A phenylalanine juts from a helix of the target, a DUF1059 domain-containing protein from Ignavibacteria. Beside it lie a tyrosine, a methionine and an isoleucine, forming an oily patch with charged residues at either end. A 94-residue minibinder covers this surface. All structures and binding effects described here are inferred by computation, not observed in experiments.

Target sequence: MMNYQLKCKDLGFDSCDFISTGNSDNELKRKFYFHTMISHEKELKQMAEEKKIELHNLVKRILDNQN

Starting binder sequence: GSINVMGWKITSKDEKFLEKFARMIGFFFKNEKDFEDFLTDSPDDVKEKYSSKDGSIKIYEMTLNLKDKELNISLIIDKKNKKITGDFKLKKLN

Predicted starting complex, target first:
Amino acid sequence: MMNYQLKCKDLGFDSCDFISTGNSDNELKRKFYFHTMISHEKELKQMAEEKKIELHNLVKRILDNQN
Amino acid sequence: GSINVMGWKITSKDEKFLEKFARMIGFFFKNEKDFEDFLTDSPDDVKEKYSSKDGSIKIYEMTLNLKDKELNISLIIDKKNKKITGDFKLKKLN
């Protein structure tokens, strides 16, 4: 079983090689959310609502599959 | 300065942090409870520096290694009044 991971490339940030790692959903989320706050601010400002919903669902699906 | 997000008043002397943090919270959370759970769940990556007698005021510190950067976040959370005072420091690693 893979360690808990959230990869930016799997979440639509194709040119970013950041991978959030951790031992719980909240640790993964904190690292990923704060990374996006710093490194993907422009995308957060400009992302269409439909893409935003897709991202939220994908994060949830990835985290649910790792339990 | 201060901004209201998800029913919380968020305050910081660092206006860039305040703007970035408020945007991130509004982006990732659907409702106030999801945000509260995110803040108050204390796994191993979050250090609780202080908790008041009734638990209504807590101080958390987080250090996150984000690629080639270190992000240090300090939050004072007042759950009774739904206020957060926050600060962050971003340091380039090596």

The binder's first helix lies along the target's Tyr33, Phe34 and Met37. Its strands meet the target's Phe34 and Ile38, while its second helix and the following loop approach the target's Arg30. Each trial alters the best design so far and is compared with it.

Trial 1 puts leucine in place of the binder's Phe27, a first-helix residue that rests against the target's Leu44, Met47, Lys52 and Leu55 and makes a backbone hydrogen bond to its His56. The variant ranks far lower and is dropped. Leucine reaches only Leu44 and Lys52, and the hydrogen bond disappears. Hydrophobicity alone seems insufficient for a pocket that a broad, flat ring can span.

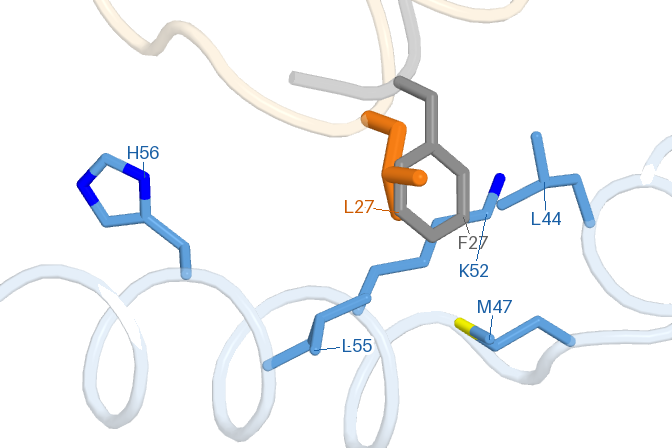
Leucine (new, orange) in place of binder Phe27 (old, gray), with target Leu44, Met47, Lys52, Leu55 and His56 in blue. In every panel, a dashed line is a polar contact in that particular model; the text counts only contacts that most of the models share.

In trial 2, alanine replaces the binder's Val46, a loop residue touching the target's Arg30. The substitution is predicted to be tolerated but is not kept. Alanine makes no lasting contact with the target, which suggests that the valine contributes little.

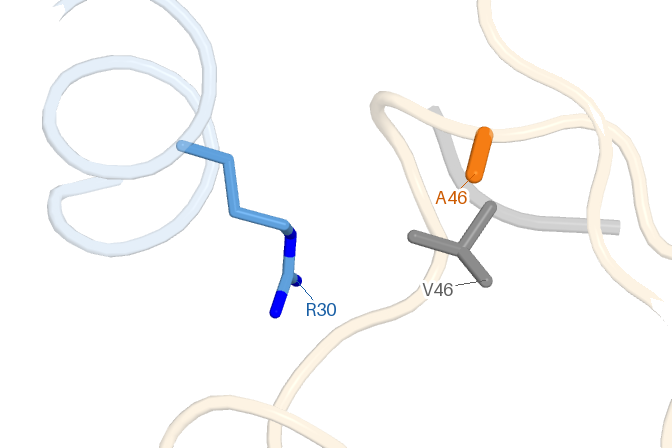
Alanine in place of binder Val46, near target Arg30.

Trial 3 places glutamine at the binder's Arg23. This first-helix arginine forms a salt bridge with the target's Glu41 and lies against its Leu44 and Lys45, despite sharing the lysine's charge. The result is predicted to bind worse and is set aside. Glutamine only grazes Glu41 and Lys45, and the binder's Phe27 loses its hydrogen bond. Arginine's charge and reach apparently outweigh any repulsion.

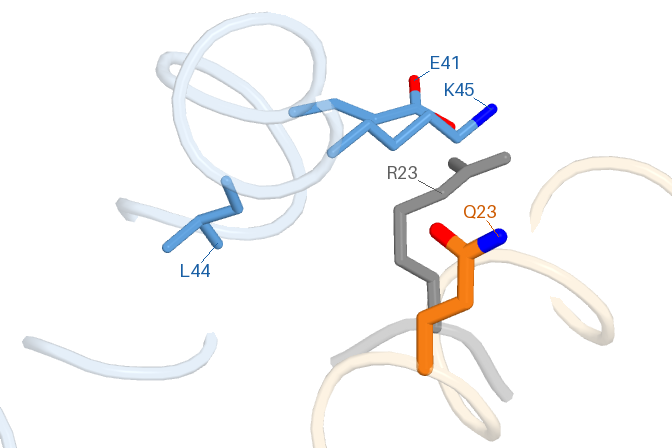
Glutamine in place of binder Arg23, with target Glu41, Leu44 and Lys45.

Trial 4 tries leucine in place of the binder's Ile73, which meets the target's Phe34 from a strand. The ranking is essentially unchanged, and isoleucine stays. Leucine touches the same ring, and the binder's Phe17 picks up the target's Met37. The exact branching of this side chain seems to matter little.

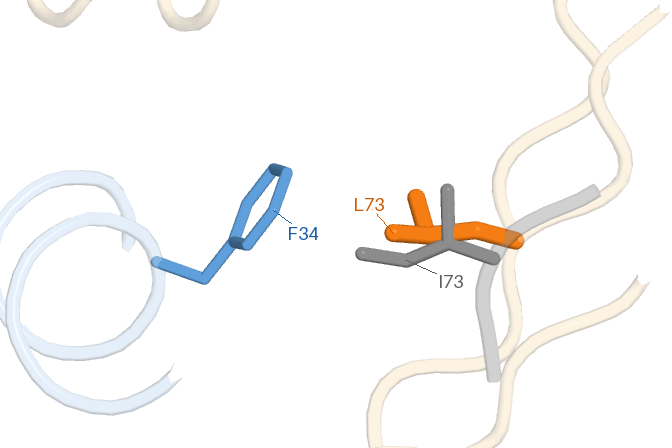
Leucine in place of binder Ile73, beside target Phe34.

Trial 5 combines methionine in place of the binder's Phe28, asparagine in place of Asp45 and valine in place of Ile73. On the target, the first-helix phenylalanine touches Phe32, Tyr33 and Thr36, the loop aspartate pairs with Arg30 while lying against Glu27, and the isoleucine meets Phe34. The set is predicted to be severely damaging and is discarded. Methionine holds Tyr33 and gains a backbone hydrogen bond to the target's His56, but leaves Phe32 and Thr36. Asparagine loses the salt bridge, while valine retains Phe34. Losing the ring is a plausible cause, though this trial cannot separate the substitutions.

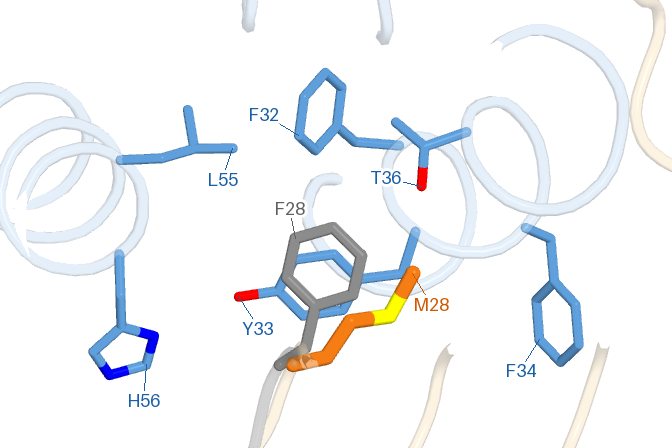
Methionine in place of binder Phe28, with target Phe32, Tyr33, Thr36 and His56.

In trial 6, tyrosine takes the place of the binder's Lys20, which extends from the first helix over the target's Met37 to form a salt bridge with its Glu41. Predicted binding is much worse, so lysine remains. Tyrosine touches the target's Met37, Ile38 and Glu41 but offers no positive charge, and the binder's Phe21, Arg23 and Phe27 each lose some packing. The ring probably unsettles the helix as well as costing the charge pair.

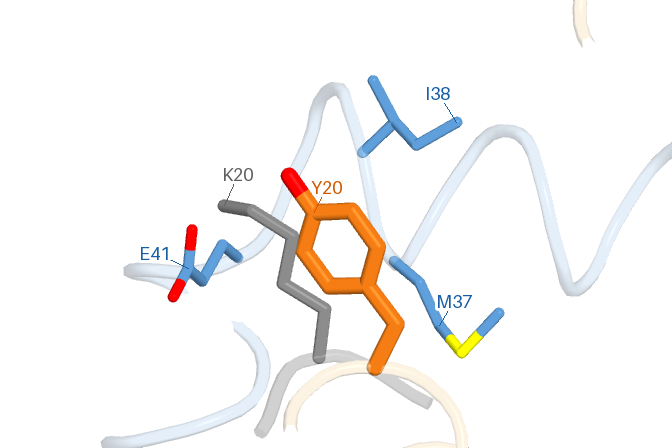
Tyrosine in place of binder Lys20, with target Met37, Ile38 and Glu41.

Trial 7 introduces tryptophan in place of the binder's Phe27, alanine in place of Ser42 and arginine in place of Met62. The phenylalanine occupies its pocket, the loop serine brushes the target's Arg30, and the methionine reaches the target's Phe34 from a strand. This combination ranks lower and goes no further. Tryptophan contacts the target's Leu44, Lys45 and Lys52 but misses Met47, Leu55 and His56. Arginine gives up Phe34 and brings positive charge near Arg30, which alanine still only brushes. A poorly fitting ring and charge repulsion could both contribute.

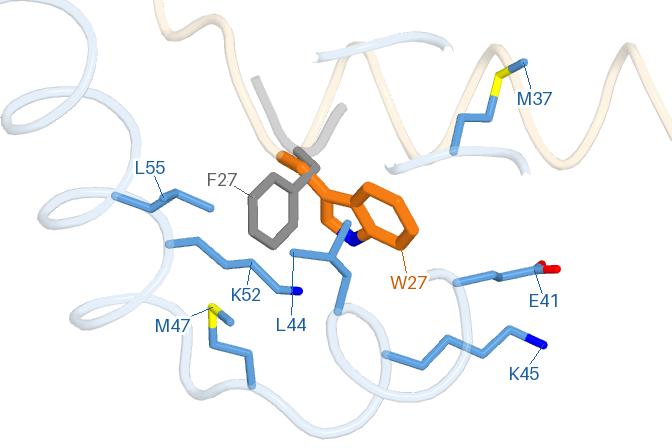
Tryptophan in place of binder Phe27, among target Leu44, Lys45, Met47, Lys52 and Leu55.

Trial 8 puts tyrosine in place of the binder's Phe38, histidine in place of Asp45 and methionine in place of Lys69. From the second helix, the phenylalanine touches the target's Lys29, Arg30 and Tyr33. The aspartate pairs with Arg30, and the lysine, on a strand, grazes the target's Ile38. The design is predicted to bind worse and is not adopted. Tyrosine loses Lys29, histidine trades the salt bridge for a hydrogen bond to the target's Glu27, and methionine finds no steady partner. The cost cannot be assigned to any one of them.

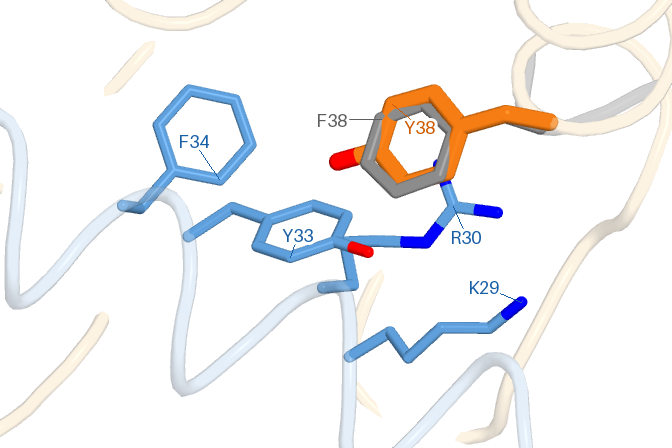
Tyrosine in place of binder Phe38, with target Lys29, Arg30 and Tyr33.

Trial 9 changes only the binder's Asp45, putting tyrosine between the target's Glu27 and Arg30. It ranks about level, and aspartate is retained. The ring lies against the target's Glu27, Arg30 and Lys31. New packing and relief from the neighboring negative charge may offset the missing salt bridge. Losing that bridge therefore need not explain trials 5 and 8.

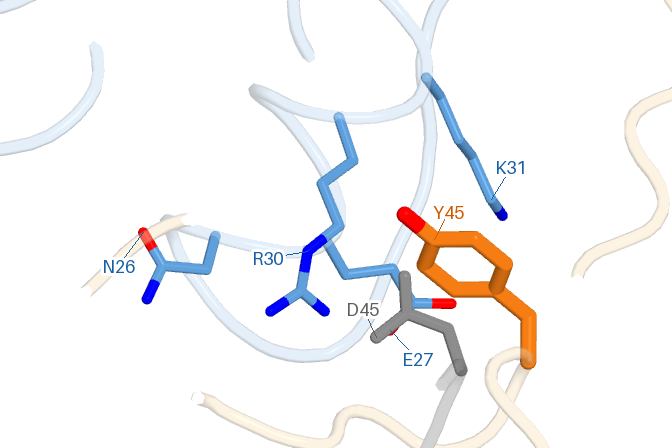
Tyrosine in place of binder Asp45, with target Glu27, Arg30 and Lys31.

Trial 10 uses tyrosine in place of the binder's Phe28, the ring against the target's Phe32, Tyr33 and Thr36. The substitution is predicted to be advantageous, giving a new best design so far. Tyrosine keeps Tyr33, exchanges Phe32 for the target's Leu44, and hydrogen-bonds to Thr36. A hydroxyl at an interface generally pays off when it finds a polar partner, and the threonine appears to supply one.

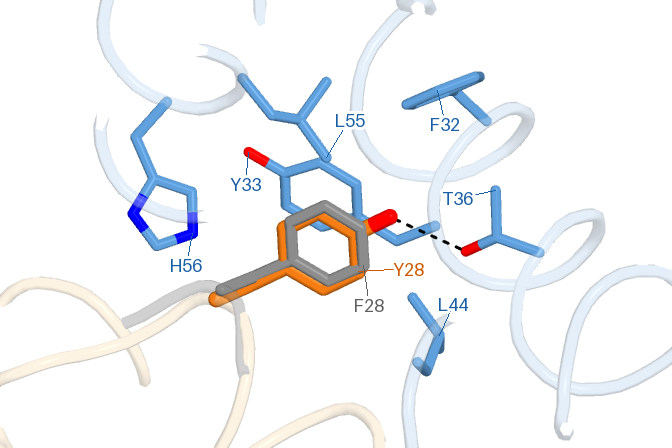
Tyrosine in place of binder Phe28, with target Phe32, Tyr33, Thr36 and Leu44.

Trial 11 brings isoleucine in place of the binder's Thr11, leucine in place of Glu32 and valine in place of Ile73. Neither the threonine, on a strand, nor the glutamate, in the second helix, steadily touches the target, while Ile73 meets its Phe34. The variant ranks higher, and all three substitutions carry forward. Only valine contacts the target, still at Phe34. Elsewhere, the binder's Phe17 gains the target's Ile38, and its Phe27 and Tyr28 settle against the target's His56, although some other packing is lost. The binder may sit slightly differently, but no single substitution can take the credit.

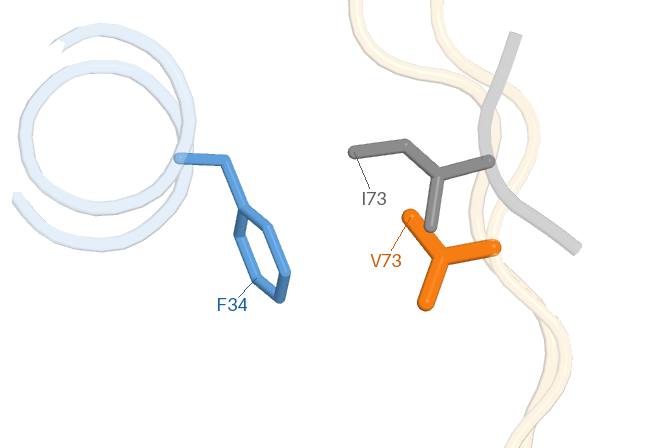
Valine in place of binder Ile73, beside target Phe34.

Trial 12 has phenylalanine in place of the binder's Met24, asparagine in place of Phe27 and methionine in place of Lys69. The first-helix methionine lies across the target's Tyr33, Phe34 and Met37, Phe27 fills its pocket, and the lysine now rests on the target's Ile38. Together the changes are predicted to be damaging, and none is kept. Positions 24 and 69 retain their partners. Asparagine hydrogen-bonds to the target's Lys52 and Leu44 backbone but abandons Met47, Leu55 and His56. As in trial 1, an underfilled pocket is the likely problem, though here the substitution is not isolated.

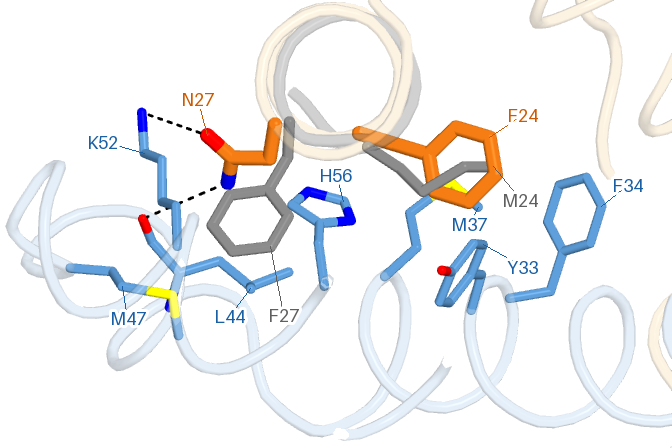
Asparagine in place of binder Phe27 and phenylalanine in place of Met24, with target Tyr33, Phe34, Met37, Leu44 and Lys52.

Trial 13 puts valine in place of the binder's Met24, tryptophan in place of Leu64 and alanine in place of Leu90. The methionine covers the central oily patch, while the strand leucines meet the target's Phe34 and skim its Ile38, respectively. The design ranks far lower and is rejected. No reliable bound arrangement emerges, so new contacts cannot be read. Shrinking two side chains while enlarging another could upset the fold or the interface.

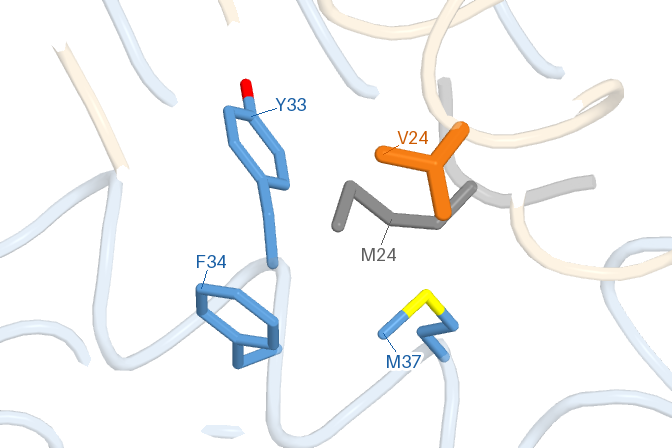
Valine in place of binder Met24, with target Tyr33, Phe34 and Met37.

In trial 14, phenylalanine replaces the binder's Met62, beside the target's Phe34. The change is predicted to be tolerated, without displacing the best design so far. The new ring keeps Phe34, and the binder's Leu64 gains the target's Arg30 and Lys31, while the binder's Asp41 loses a backbone hydrogen bond to Arg30. Either hydrophobic side chain seems adequate.

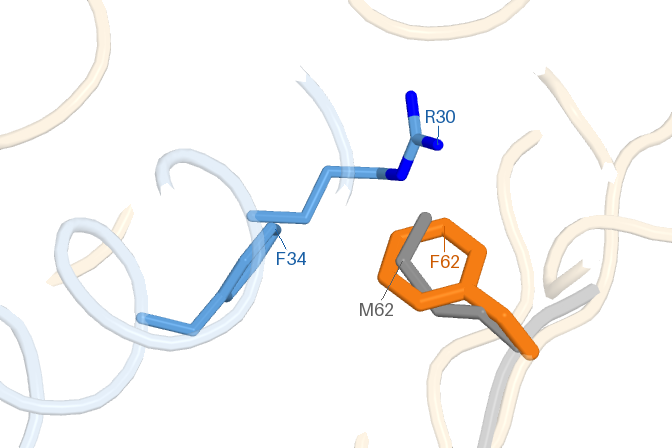
Phenylalanine in place of binder Met62, with target Arg30 and Phe34.

Trial 15 reverses a charge, with lysine in place of the binder's Asp87, a strand residue with no steady target contact. Predicted binding hardly moves, and aspartate stays. Lysine also finds no partner, which probably explains the indifference.

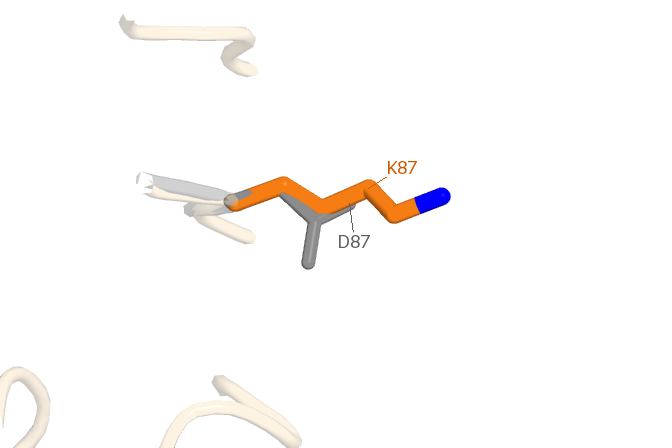
Lysine in place of binder Asp87, with no target residue close enough to draw.

Trial 16 places alanine at the binder's Leu18, a first-helix residue that makes no lasting contact with the target. This design is predicted to bind better and becomes the best design so far. Alanine makes no contact either, but the binder's Lys20 regains the target's Met37, its Leu64 reaches the target's Arg30, and its Glu19 no longer sits close to the target's Glu41. Alanine favors helices and may let this one settle differently, an indirect effect that the contacts cannot establish.

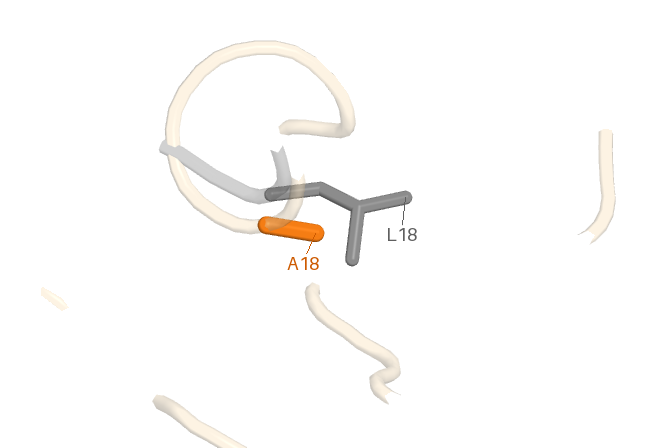
Alanine in place of binder Leu18, with no target residue close enough to draw.

Trial 17 puts tyrosine in place of the binder's Phe29, a loop residue against the target's Tyr33. The substitution is predicted to be highly damaging and is dropped. The ring still touches Tyr33, so the contacts do not explain the loss. Unlike at position 28, the hydroxyl gains no hydrogen bond to the target and may be costly to bury.

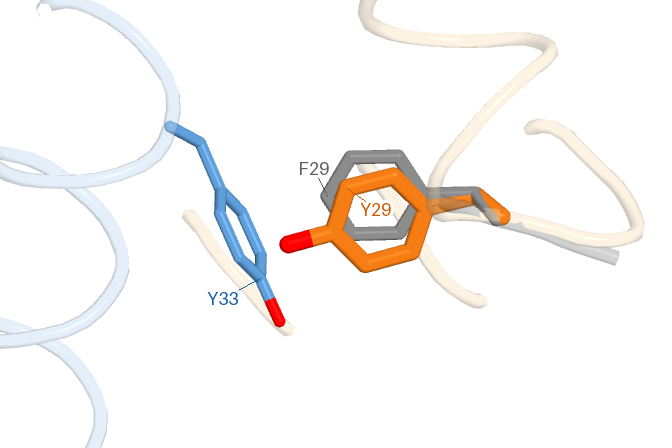
Tyrosine in place of binder Phe29, beside target Tyr33.

The best design overall comes from trial 16 and carries Ile11, Ala18, Tyr28, Leu32 and Val73. It ranks far higher than the starting design, and its interface is predicted with confidence.

Final binder sequence: GSINVMGWKIISKDEKFAEKFARMIGFYFKNLKDFEDFLTDSPDDVKEKYSSKDGSIKIYEMTLNLKDKELNVSLIIDKKNKKITGDFKLKKLN

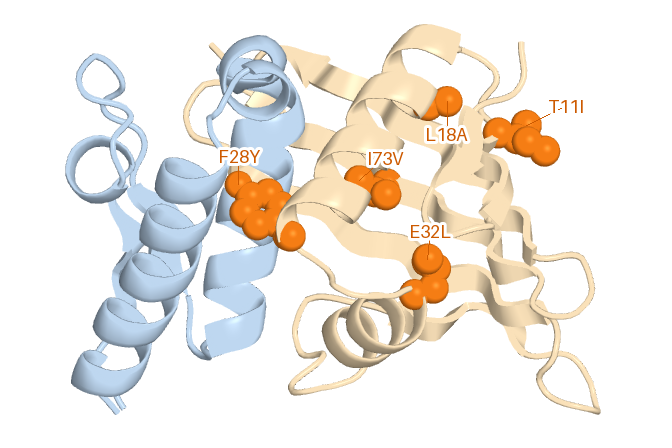
The final complex, with the target pale blue, the binder pale orange and side chains that differ from the start as orange spheres.

Against this target, the predictions favor hydrophobic cover for its Tyr33, Phe34, Met37 and Ile38. The binder supplies this through Phe17, Phe21, Met24 and Phe38, together with strand positions 62, 64, 71 and 73, though several were never varied alone. Position 62 accepts methionine or phenylalanine, and position 73 accepts different branched hydrophobic side chains. The preferences at the end of the first helix look stricter: phenylalanine at binder position 27 for the pocket around the target's Leu44, Met47 and Leu55, tyrosine at 28 to hydrogen-bond with the target's Thr36, and phenylalanine at 29 against the target's Tyr33.

The predictions also favor long, positive side chains at binder positions 20 and 23, facing the target's Glu41, and alanine over leucine at 18. Binder positions 45, 46 and 87 appear more forgiving. They argue against replacing the ring at 27, removing either charge facing Glu41, adding a hydroxyl at 29 and, less certainly, placing a positive charge at 62 near the target's Arg30.